# Side-chain substitutions in a minibinder against a DMP19 domain

The target, a DNA mimic protein DMP19 C-terminal domain-containing protein from Bacillales, presents a largely helical site where acidic side chains lie among aromatic and aliphatic ones. A binder must cover the nonpolar surface without stranding the neighboring carboxylates, which are costly to remove from water unless they find new partners.

The target sequence is: MKPTMNRKDLLTKDDIWNAVISVVCACDLPTTDSILGEAFIAFHYYSELESGGHETLLSWTESYSKEHGIERYLNELITALEKIGAHDYAMIERKYGHEMWNVYIALENDASQEEEFYKVIEKADGEYYQLDGKLEQLVEAYFIKIHTDLIDVVDD

The starting design, a 68-residue minibinder, is: NEREEERRAYGLIFRAFKLAKHGGSLEALREALEKLEELRKKVSDPRIKKLAEFAMRDVKKEIEVAEQ

The predicted pose of the binder on its target:
């Protein structure tokens, strides 16, 4: 059931941004709503990469990837990134995603893998930071485009 | 600084909403509230301020539930 919001509360880009984030934050993966799921994945990726980089993303998605497989998570992430036009970001995740996961998991049984892990993390994070600011713009544009698929907008 | 706070803002807000939704220790909830209040004071971006206020509302509501 989509939440209902009045058009007067969704007049600006900022209103829409905050409204969609509120809807996304009420969601847990997996979901049967593909637009909601993609919005969740894109926003969560942006949020974690800005705050703690790929390490925090791996930590937050660890349970999901262990249960459903890293291939499923990476395909879902890459699909969401491509859908919003974040092609350079999707390339980062194609290039490093499996390697980061493999070493992240290897650390559970082999502490000597720590140097290799942070080496690949540093490479992936470095490429992310080189794109500085582009992801937020793409996520925002996507949220404007799809907000009426997530929110029932009504008039007075 | 303000730019570093803005960079970290959405991660903090996301985690606070999830903590409020799924519950947590009173210590974790109170820490989240304190961090959200600090964020709201330091950032100038009105979008972030408003989201922090929404997350604070949810965290406060969960604190009240947990104290009952």
């Amino acid at each position: 059931m989509k939440p209902t919001m009045n058009r007067k509360d969704l007049l600006t880009k900022d209103d829409i941004w905050n409204a969609v984030i509120s809807v996304v934050c009420a969601c847990d993966l997996p979901t049967t709503d593909s637009i909601l799921g993609e919005a969740f994945i894109a926003f969560h990726y942006y949020s974690e990469l800005e705050s703690g980089g790929h390490e925090t993303l791996l930590s937050w998605t660890e349970s999901y990837s262990k249960e459903h497989g890293i291939e499923r998570y990476l395909n879902e992430l890459i699909t969401a990134l491509e859908k919003i036009g974040a092609h350079d970001y999707a390339m980062i995740e194609r290039k490093y995603g499996h390697e980061m996961w493999n070493v992240y998991i290897a650390l559970e049984n082999d502490a000597s893998q720590e140097e290799e892990f942070y080496k690949v993390i540093e490479k992936a994070d470095g490429e992310y930071y080189q794109l500085d600011g582009k992801l937020e713009q793409l996520v925002e544009a996507y949220f404007i485009k799809i907000h009426t698929d997530l929110i029932d907008v009504v008039d007075d | 600084n303000e730019r570093e706070e803005e960079r970290r803002a959405y991660g903090l807000i996301f985690r606070a909403f999830k903590l409020a939704k799924h519950g947590g220790s009173l210590e974790a909830l109170r820490e989240a509230l304190e961090k959200l209040e600090e964020l709201r004071k330091k950032v100038s971006d009105p979008r972030i301020k408003k989201l922090a206020e929404f997350a604070m509302r949810d965290v406060k509501k969960e604190i009240e539930v947990a104290e009952q």

No experiment underlies this account: all structures and binding outcomes are computed predictions.

The binder meets the target through its first and third helices. Each design below makes a single substitution in the reference, meaning the best design so far, which is initially the starting sequence.

## Arg15 to His

It seems that Arg15 to His, placed in the reference, is favorable to predicted binding. On the binder's first helix, arginine forms a salt bridge with target Glu48 and rests against Trp60. Histidine keeps the Trp60 packing and hydrogen-bonds to both residues. Its compact ring, at once flat and polar, plausibly suits a carboxylate beside an indole better than a long, flexible chain does. This design becomes the reference.

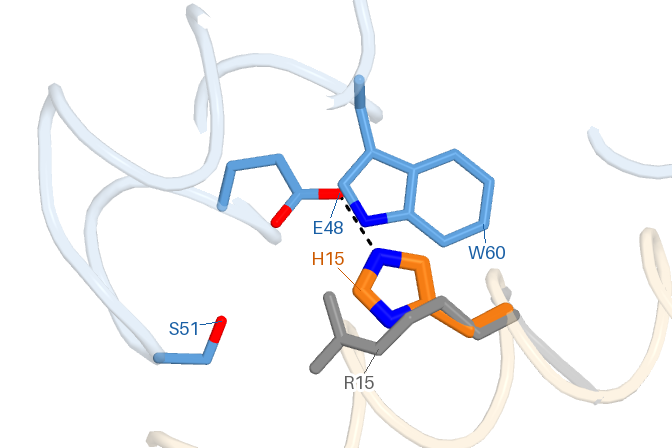
Arg15 to His beside target Glu48, Ser51 and Trp60, with the old side chain gray, the new one orange and target residues blue. Only one of the repeated predictions is pictured each time, with dashes for its possible hydrogen bonds; the description keeps to bonds found in a majority of the models.

## His15 to Ile

The His15 to Ile variant shows a large loss in computed affinity, and the complex can no longer be modelled reliably. Isoleucine cannot reproduce the hydrogen bonds to target Glu48 and Trp60. Since both arginine and histidine offer Glu48 a polar partner, nonpolar bulk alone appears insufficient here. The reference keeps His15.

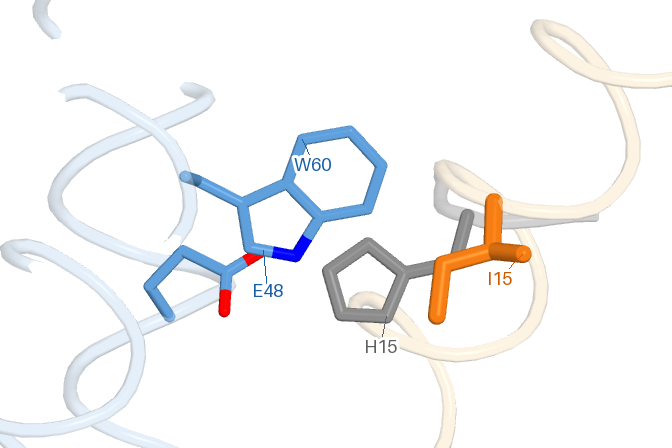
His15 to Ile, with target Glu48 and Trp60.

## Tyr10 to Phe

In terms of predicted binding, Tyr10 to Phe is a long step backward from the reference. This first-helix tyrosine lies against target Trp17, Ile21, Phe43, Tyr46 and Ser47, and hydrogen-bonds to Trp17. Phenylalanine preserves the ring, yet yields no dependable binding geometry. The hydroxyl is the only chemical difference, suggesting that its hydrogen bond helps fix the ring in place. Tyr10 is retained.

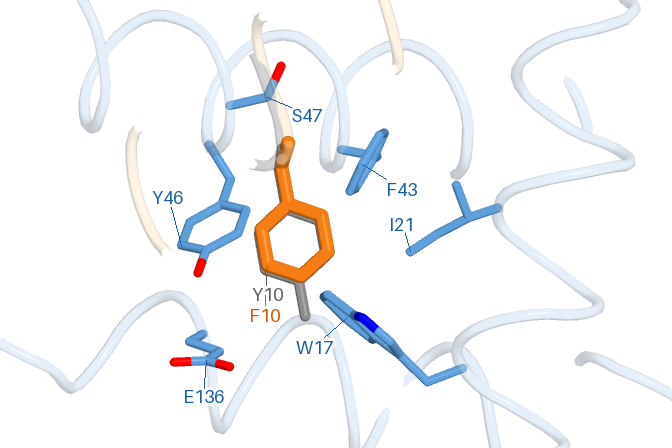
Tyr10 to Phe among target Trp17, Ile21, Phe43, Tyr46 and Ser47.

## Lys18 to Arg

Lys18 to Arg leaves the protein a stronger binder in the prediction. From the first helix, lysine hydrogen-bonds to the backbone of target Cys25 and Cys27 and pairs with Asp28, where a target helix gives way to a loop. Arginine preserves these interactions and also lies against Phe40. Its broad guanidinium group may be better able to serve several acceptors while covering an aromatic surface.

Nearby, binder Phe17 gains contact with target Ser22, and binder Lys21 loses its salt bridge to Asp28. The design, carrying His15 and Arg18, becomes the reference.

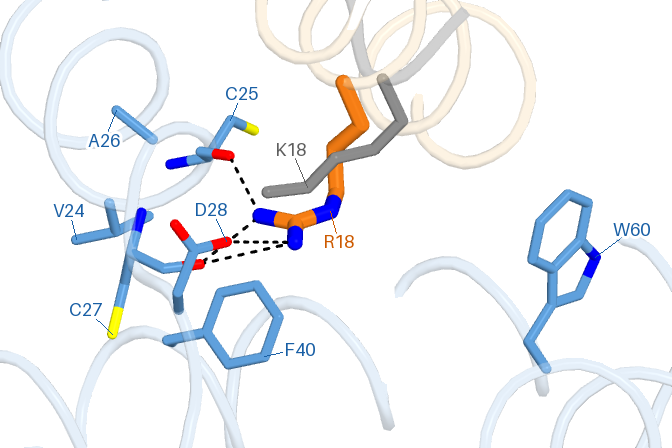
Lys18 to Arg, with target Cys25, Cys27, Asp28 and Phe40.

## Gln68 to Ser

Gln68 to Ser appears inconsequential for predicted binding. Neither residue makes lasting contact with the target from the binder's C-terminal loop. A salt bridge appears elsewhere, between binder Arg7 and target Asp132, but brings no evident benefit. The reference is unchanged.

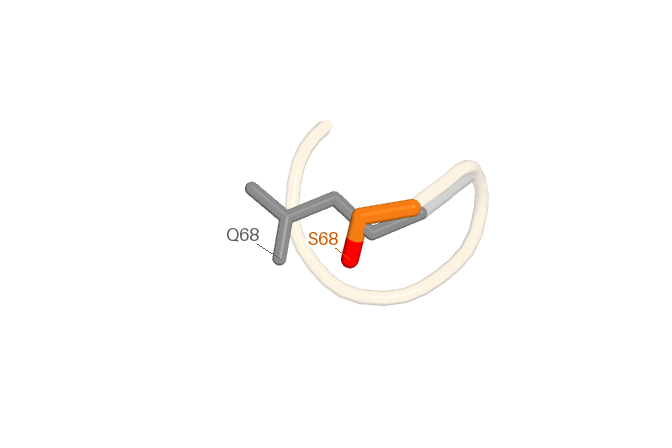
Gln68 to Ser, with no target residue near enough to be drawn.

## Lys21 to Val

The Lys21 to Val variant shows essentially no change in modelled affinity. Both side chains touch target Ala26 from the first helix, and lysine has already lost its pairing with Asp28, so its charge seems dispensable. Binder Arg3 gains a salt bridge to target Glu136, and Arg7 reaches Tyr46 and Asp132, without net advantage. Lys21 stays.

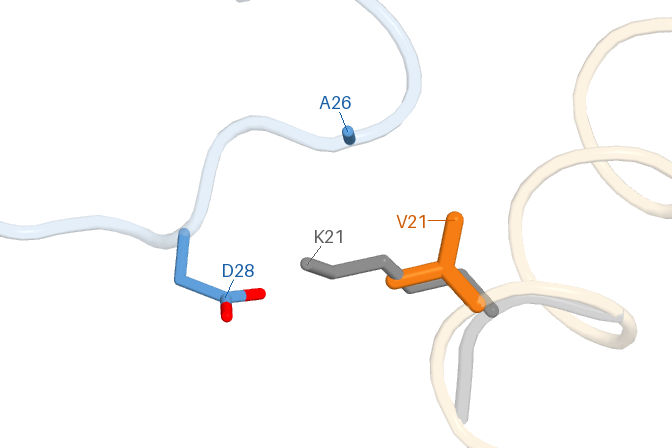
Lys21 to Val near target Ala26 and Asp28.

## Lys50 to Leu

For predicted binding, Lys50 to Leu falls far behind the reference. Lysine projects from the third helix to form a salt bridge with target Asp15. Leucine cannot compensate that carboxylate, which may be why the variant has no well-defined placement on the target. Lys50 is kept.

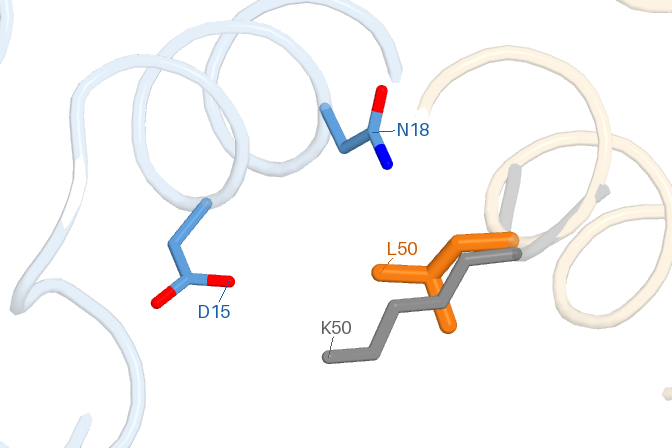
Lys50 to Leu, overlaid on the earlier design's pose, with target Asp15 and Asn18.

## Arg47 to Leu

Arg47 to Leu makes for a much weaker binder by computation, with an uncertain mode of binding. This third-helix arginine forms salt bridges with target Asp14, Glu136 and Glu140 and packs against Asp14 and Trp17, while its backbone hydrogen-bonds to Asn18. Leucine might supply some packing, but would leave the clustered acids without their counter-charge. The reference retains Arg47.

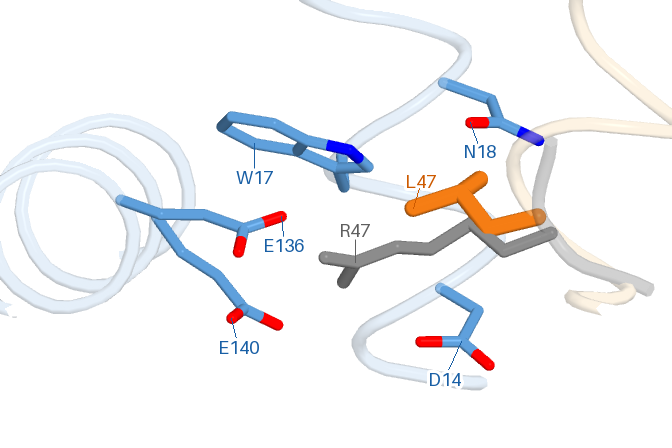
Arg47 to Leu, overlaid on the earlier design's pose, with target Asp14, Trp17, Asn18, Glu136 and Glu140.

## Arg18 to Met

It seems that Arg18 to Met is strongly unfavorable to predicted binding, and no trustworthy complex emerges. Methionine is long and could in principle cover target Phe40, but it offers neither donors for the Cys25 and Cys27 backbone nor a charge for Asp28. The polar end of arginine probably matters more than its packing. The substitution is discarded.

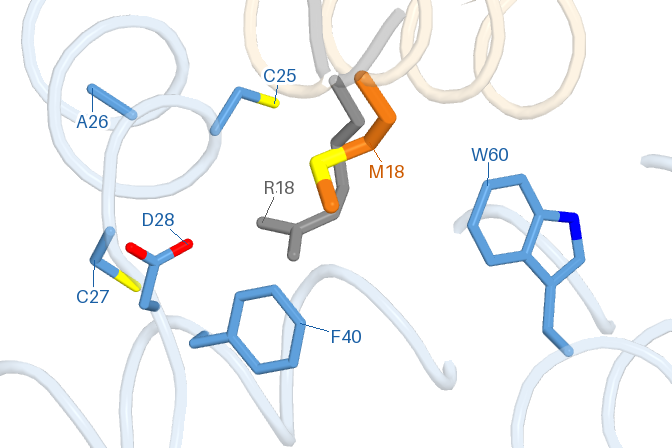
Arg18 to Met, with target Cys25, Cys27, Asp28 and Phe40.

## Leu51 to His

The Leu51 to His variant suffers a large loss in expected affinity. Leucine, on the third helix, fits against target Asn18 and Ile21. With histidine the binder's position becomes uncertain, perhaps because a rigid, polar ring matches that surface poorly and is costly to bury beside isoleucine. Leu51 remains.

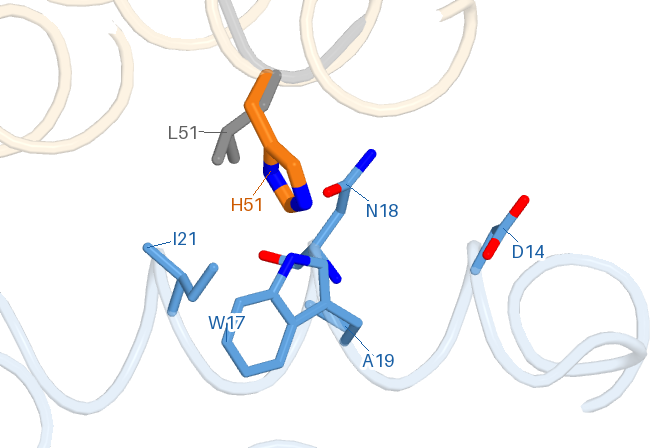
Leu51 to His, overlaid on the earlier design's pose, with target Trp17, Asn18 and Ile21.

## Arg8 to Met

In terms of modelled binding, Arg8 to Met is neither a gain nor a loss. Both residues rest on target Ser51 from the first helix, a contact that apparently needs no charge. The bridge from binder Arg7 to target Asp132 recurs, again without benefit. The reference keeps Arg8.

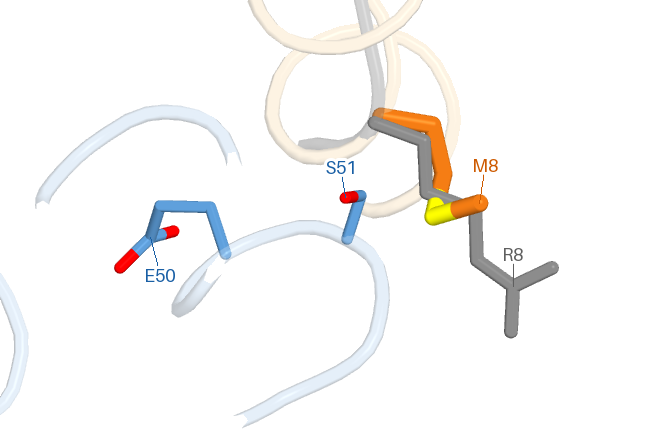
Arg8 to Met beside target Glu50 and Ser51.

## Arg47 to His

Arg47 to His leaves a far weaker predicted binder. Histidine packs against and hydrogen-bonds to target Asp14, and the backbone bond to Asn18 survives, but the salt bridges and the Trp17 contact disappear. New bridges from binder Arg3 to Glu136 and Arg7 to Asp132 do not make up the difference. Taken with leucine, this shorter, mostly neutral residue suggests that the position needs both reach and positive charge. Arg47 stays.

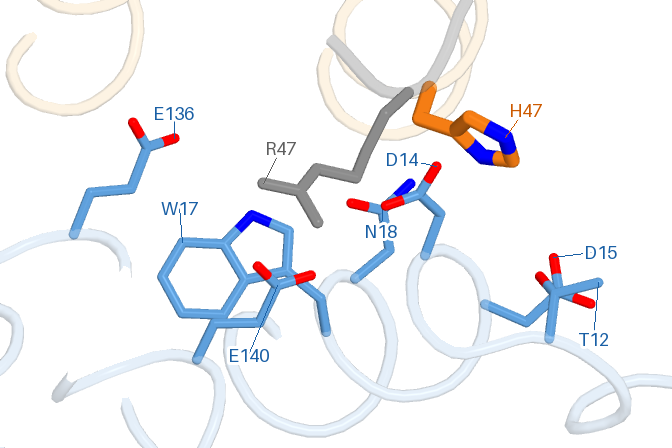
Arg47 to His, with target Asp14, Trp17, Asn18, Glu136 and Glu140.

## Phe17 to Ser

Phe17 to Ser appears highly unfavorable to computed binding. On the binder's first helix, phenylalanine spans target Ser22 and Cys25, whereas serine touches only Cys25. The penalty is larger than the contact change alone would suggest, and may reflect the loss of surface buried by the ring. Phe17 is retained.

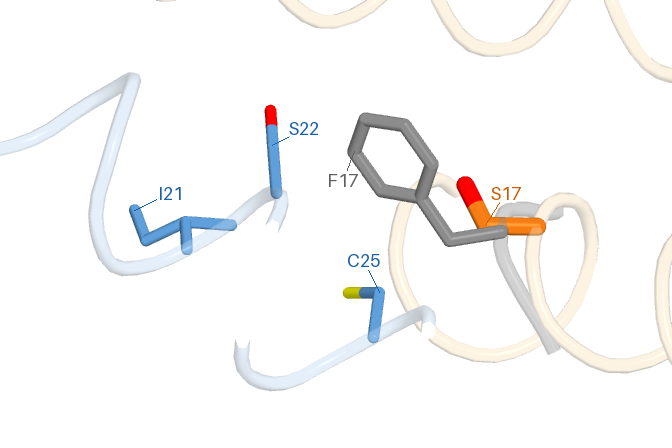
Phe17 to Ser opposite target Ile21, Ser22 and Cys25.

## Arg18 to Gln

The Arg18 to Gln variant shows a loss in predicted affinity. Glutamine preserves the hydrogen bonds to the backbone of target Cys25 and Cys27 and the packing on Phe40, but forms no salt bridge with Asp28. The loss is smaller than with methionine, implying that hydrogen bonding and charge each contribute. The reference is unchanged.

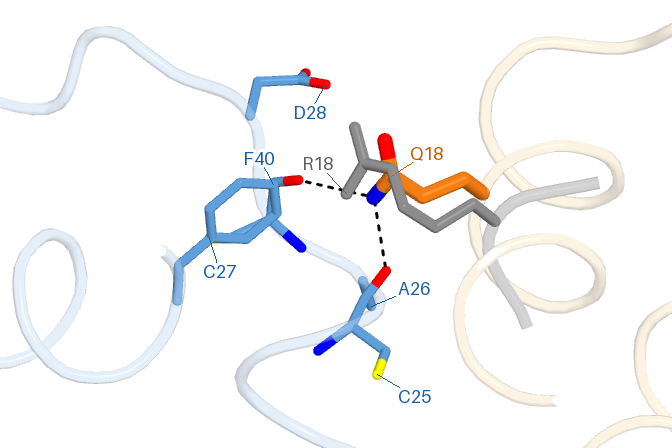
Arg18 to Gln, with target Cys25, Cys27, Asp28 and Phe40.

## Arg18 to Val

In terms of predicted binding, Arg18 to Val is a major step backward, giving no credible bound arrangement. Short and nonpolar, valine can satisfy neither the target's backbone at Cys25 and Cys27 nor Asp28. The series is consistent with a need for a long hydrogen-bond donor: arginine fares best, lysine and glutamine less well, and methionine and valine poorly. Arg18 is kept.

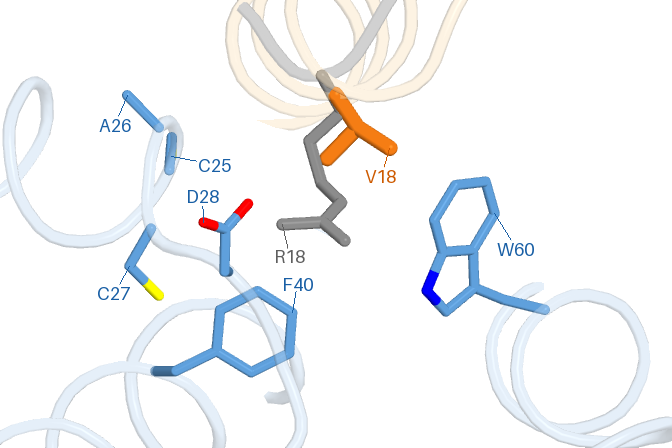
Arg18 to Val, with target Cys25, Cys27, Asp28 and Phe40.

## Arg7 to Phe

Arg7 to Phe leaves the protein a weaker binder in the model. Near the start of the first helix, arginine lies along target Glu50 and forms a salt bridge with it. Phenylalanine only grazes that residue, so an ion pair appears to be given up with little packing in return. Arg7 remains.

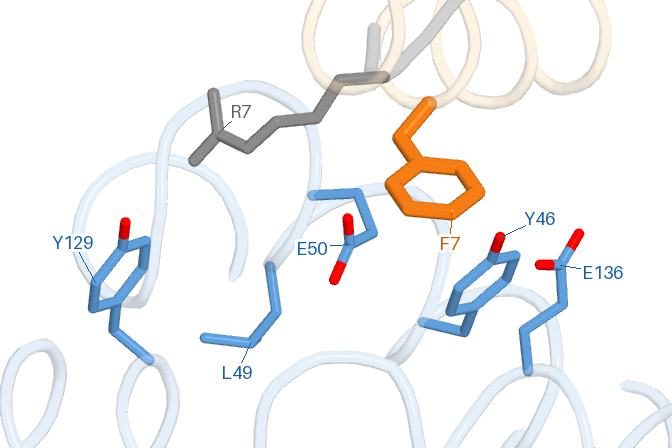
Arg7 to Phe near target Tyr46, Glu50 and Tyr129.

## Arg8 to Lys

It seems that Arg8 to Lys has no real consequence for predicted binding. Lysine rests on target Ser51 as arginine and methionine do, supporting the view that this position accepts long side chains regardless of charge. The reference stands.

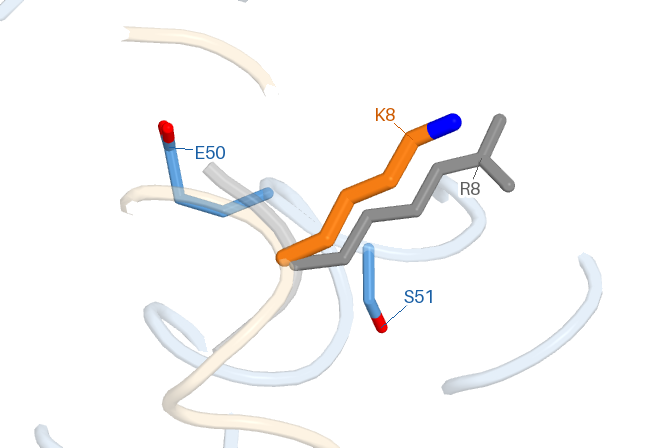
Arg8 to Lys beside target Glu50 and Ser51.

## The resulting design and the preferences of the site

The best design carries Arg15 to His and Lys18 to Arg. It is predicted to bind far better than the starting design, with a confidently modelled interface.

Its sequence is: NEREEERRAYGLIFHAFRLAKHGGSLEALREALEKLEELRKKVSDPRIKKLAEFAMRDVKKEIEVAEQ

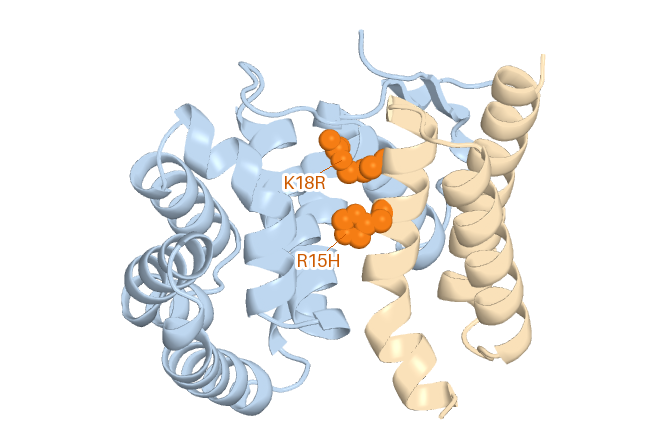
The whole final complex, with the target pale blue, the binder pale orange and the side chains that differ from the start as orange spheres.

The predictions favor positive side chains facing the target's acids: binder Arg47 at Asp14, Glu136 and Glu140, Lys50 at Asp15, Arg7 at Glu50, and Arg18 at Asp28 and the adjoining backbone. Where target Glu48 meets Trp60, they prefer the polar ring of binder His15 to arginine.

For packing, they favor binder Tyr10 with its hydroxyl at target Trp17, the bulk of Phe17 over Ser22 and Cys25, and aliphatic Leu51 against Asn18 and Ile21. Binder Phe14, which lies on target Cys25, Phe40, Phe43 and His44, and His22, which hydrogen-bonds to Asp28, also belong to the interface, although their importance is untested. Binder positions 8, 21 and 68 tolerate the substitutions tried.

The changes to avoid, according to these models, are nonpolar replacements for the binder's salt-bridging and hydrogen-bonding residues, loss of charge at positions 18 and 47, a small residue at 17, and a polar ring at 51.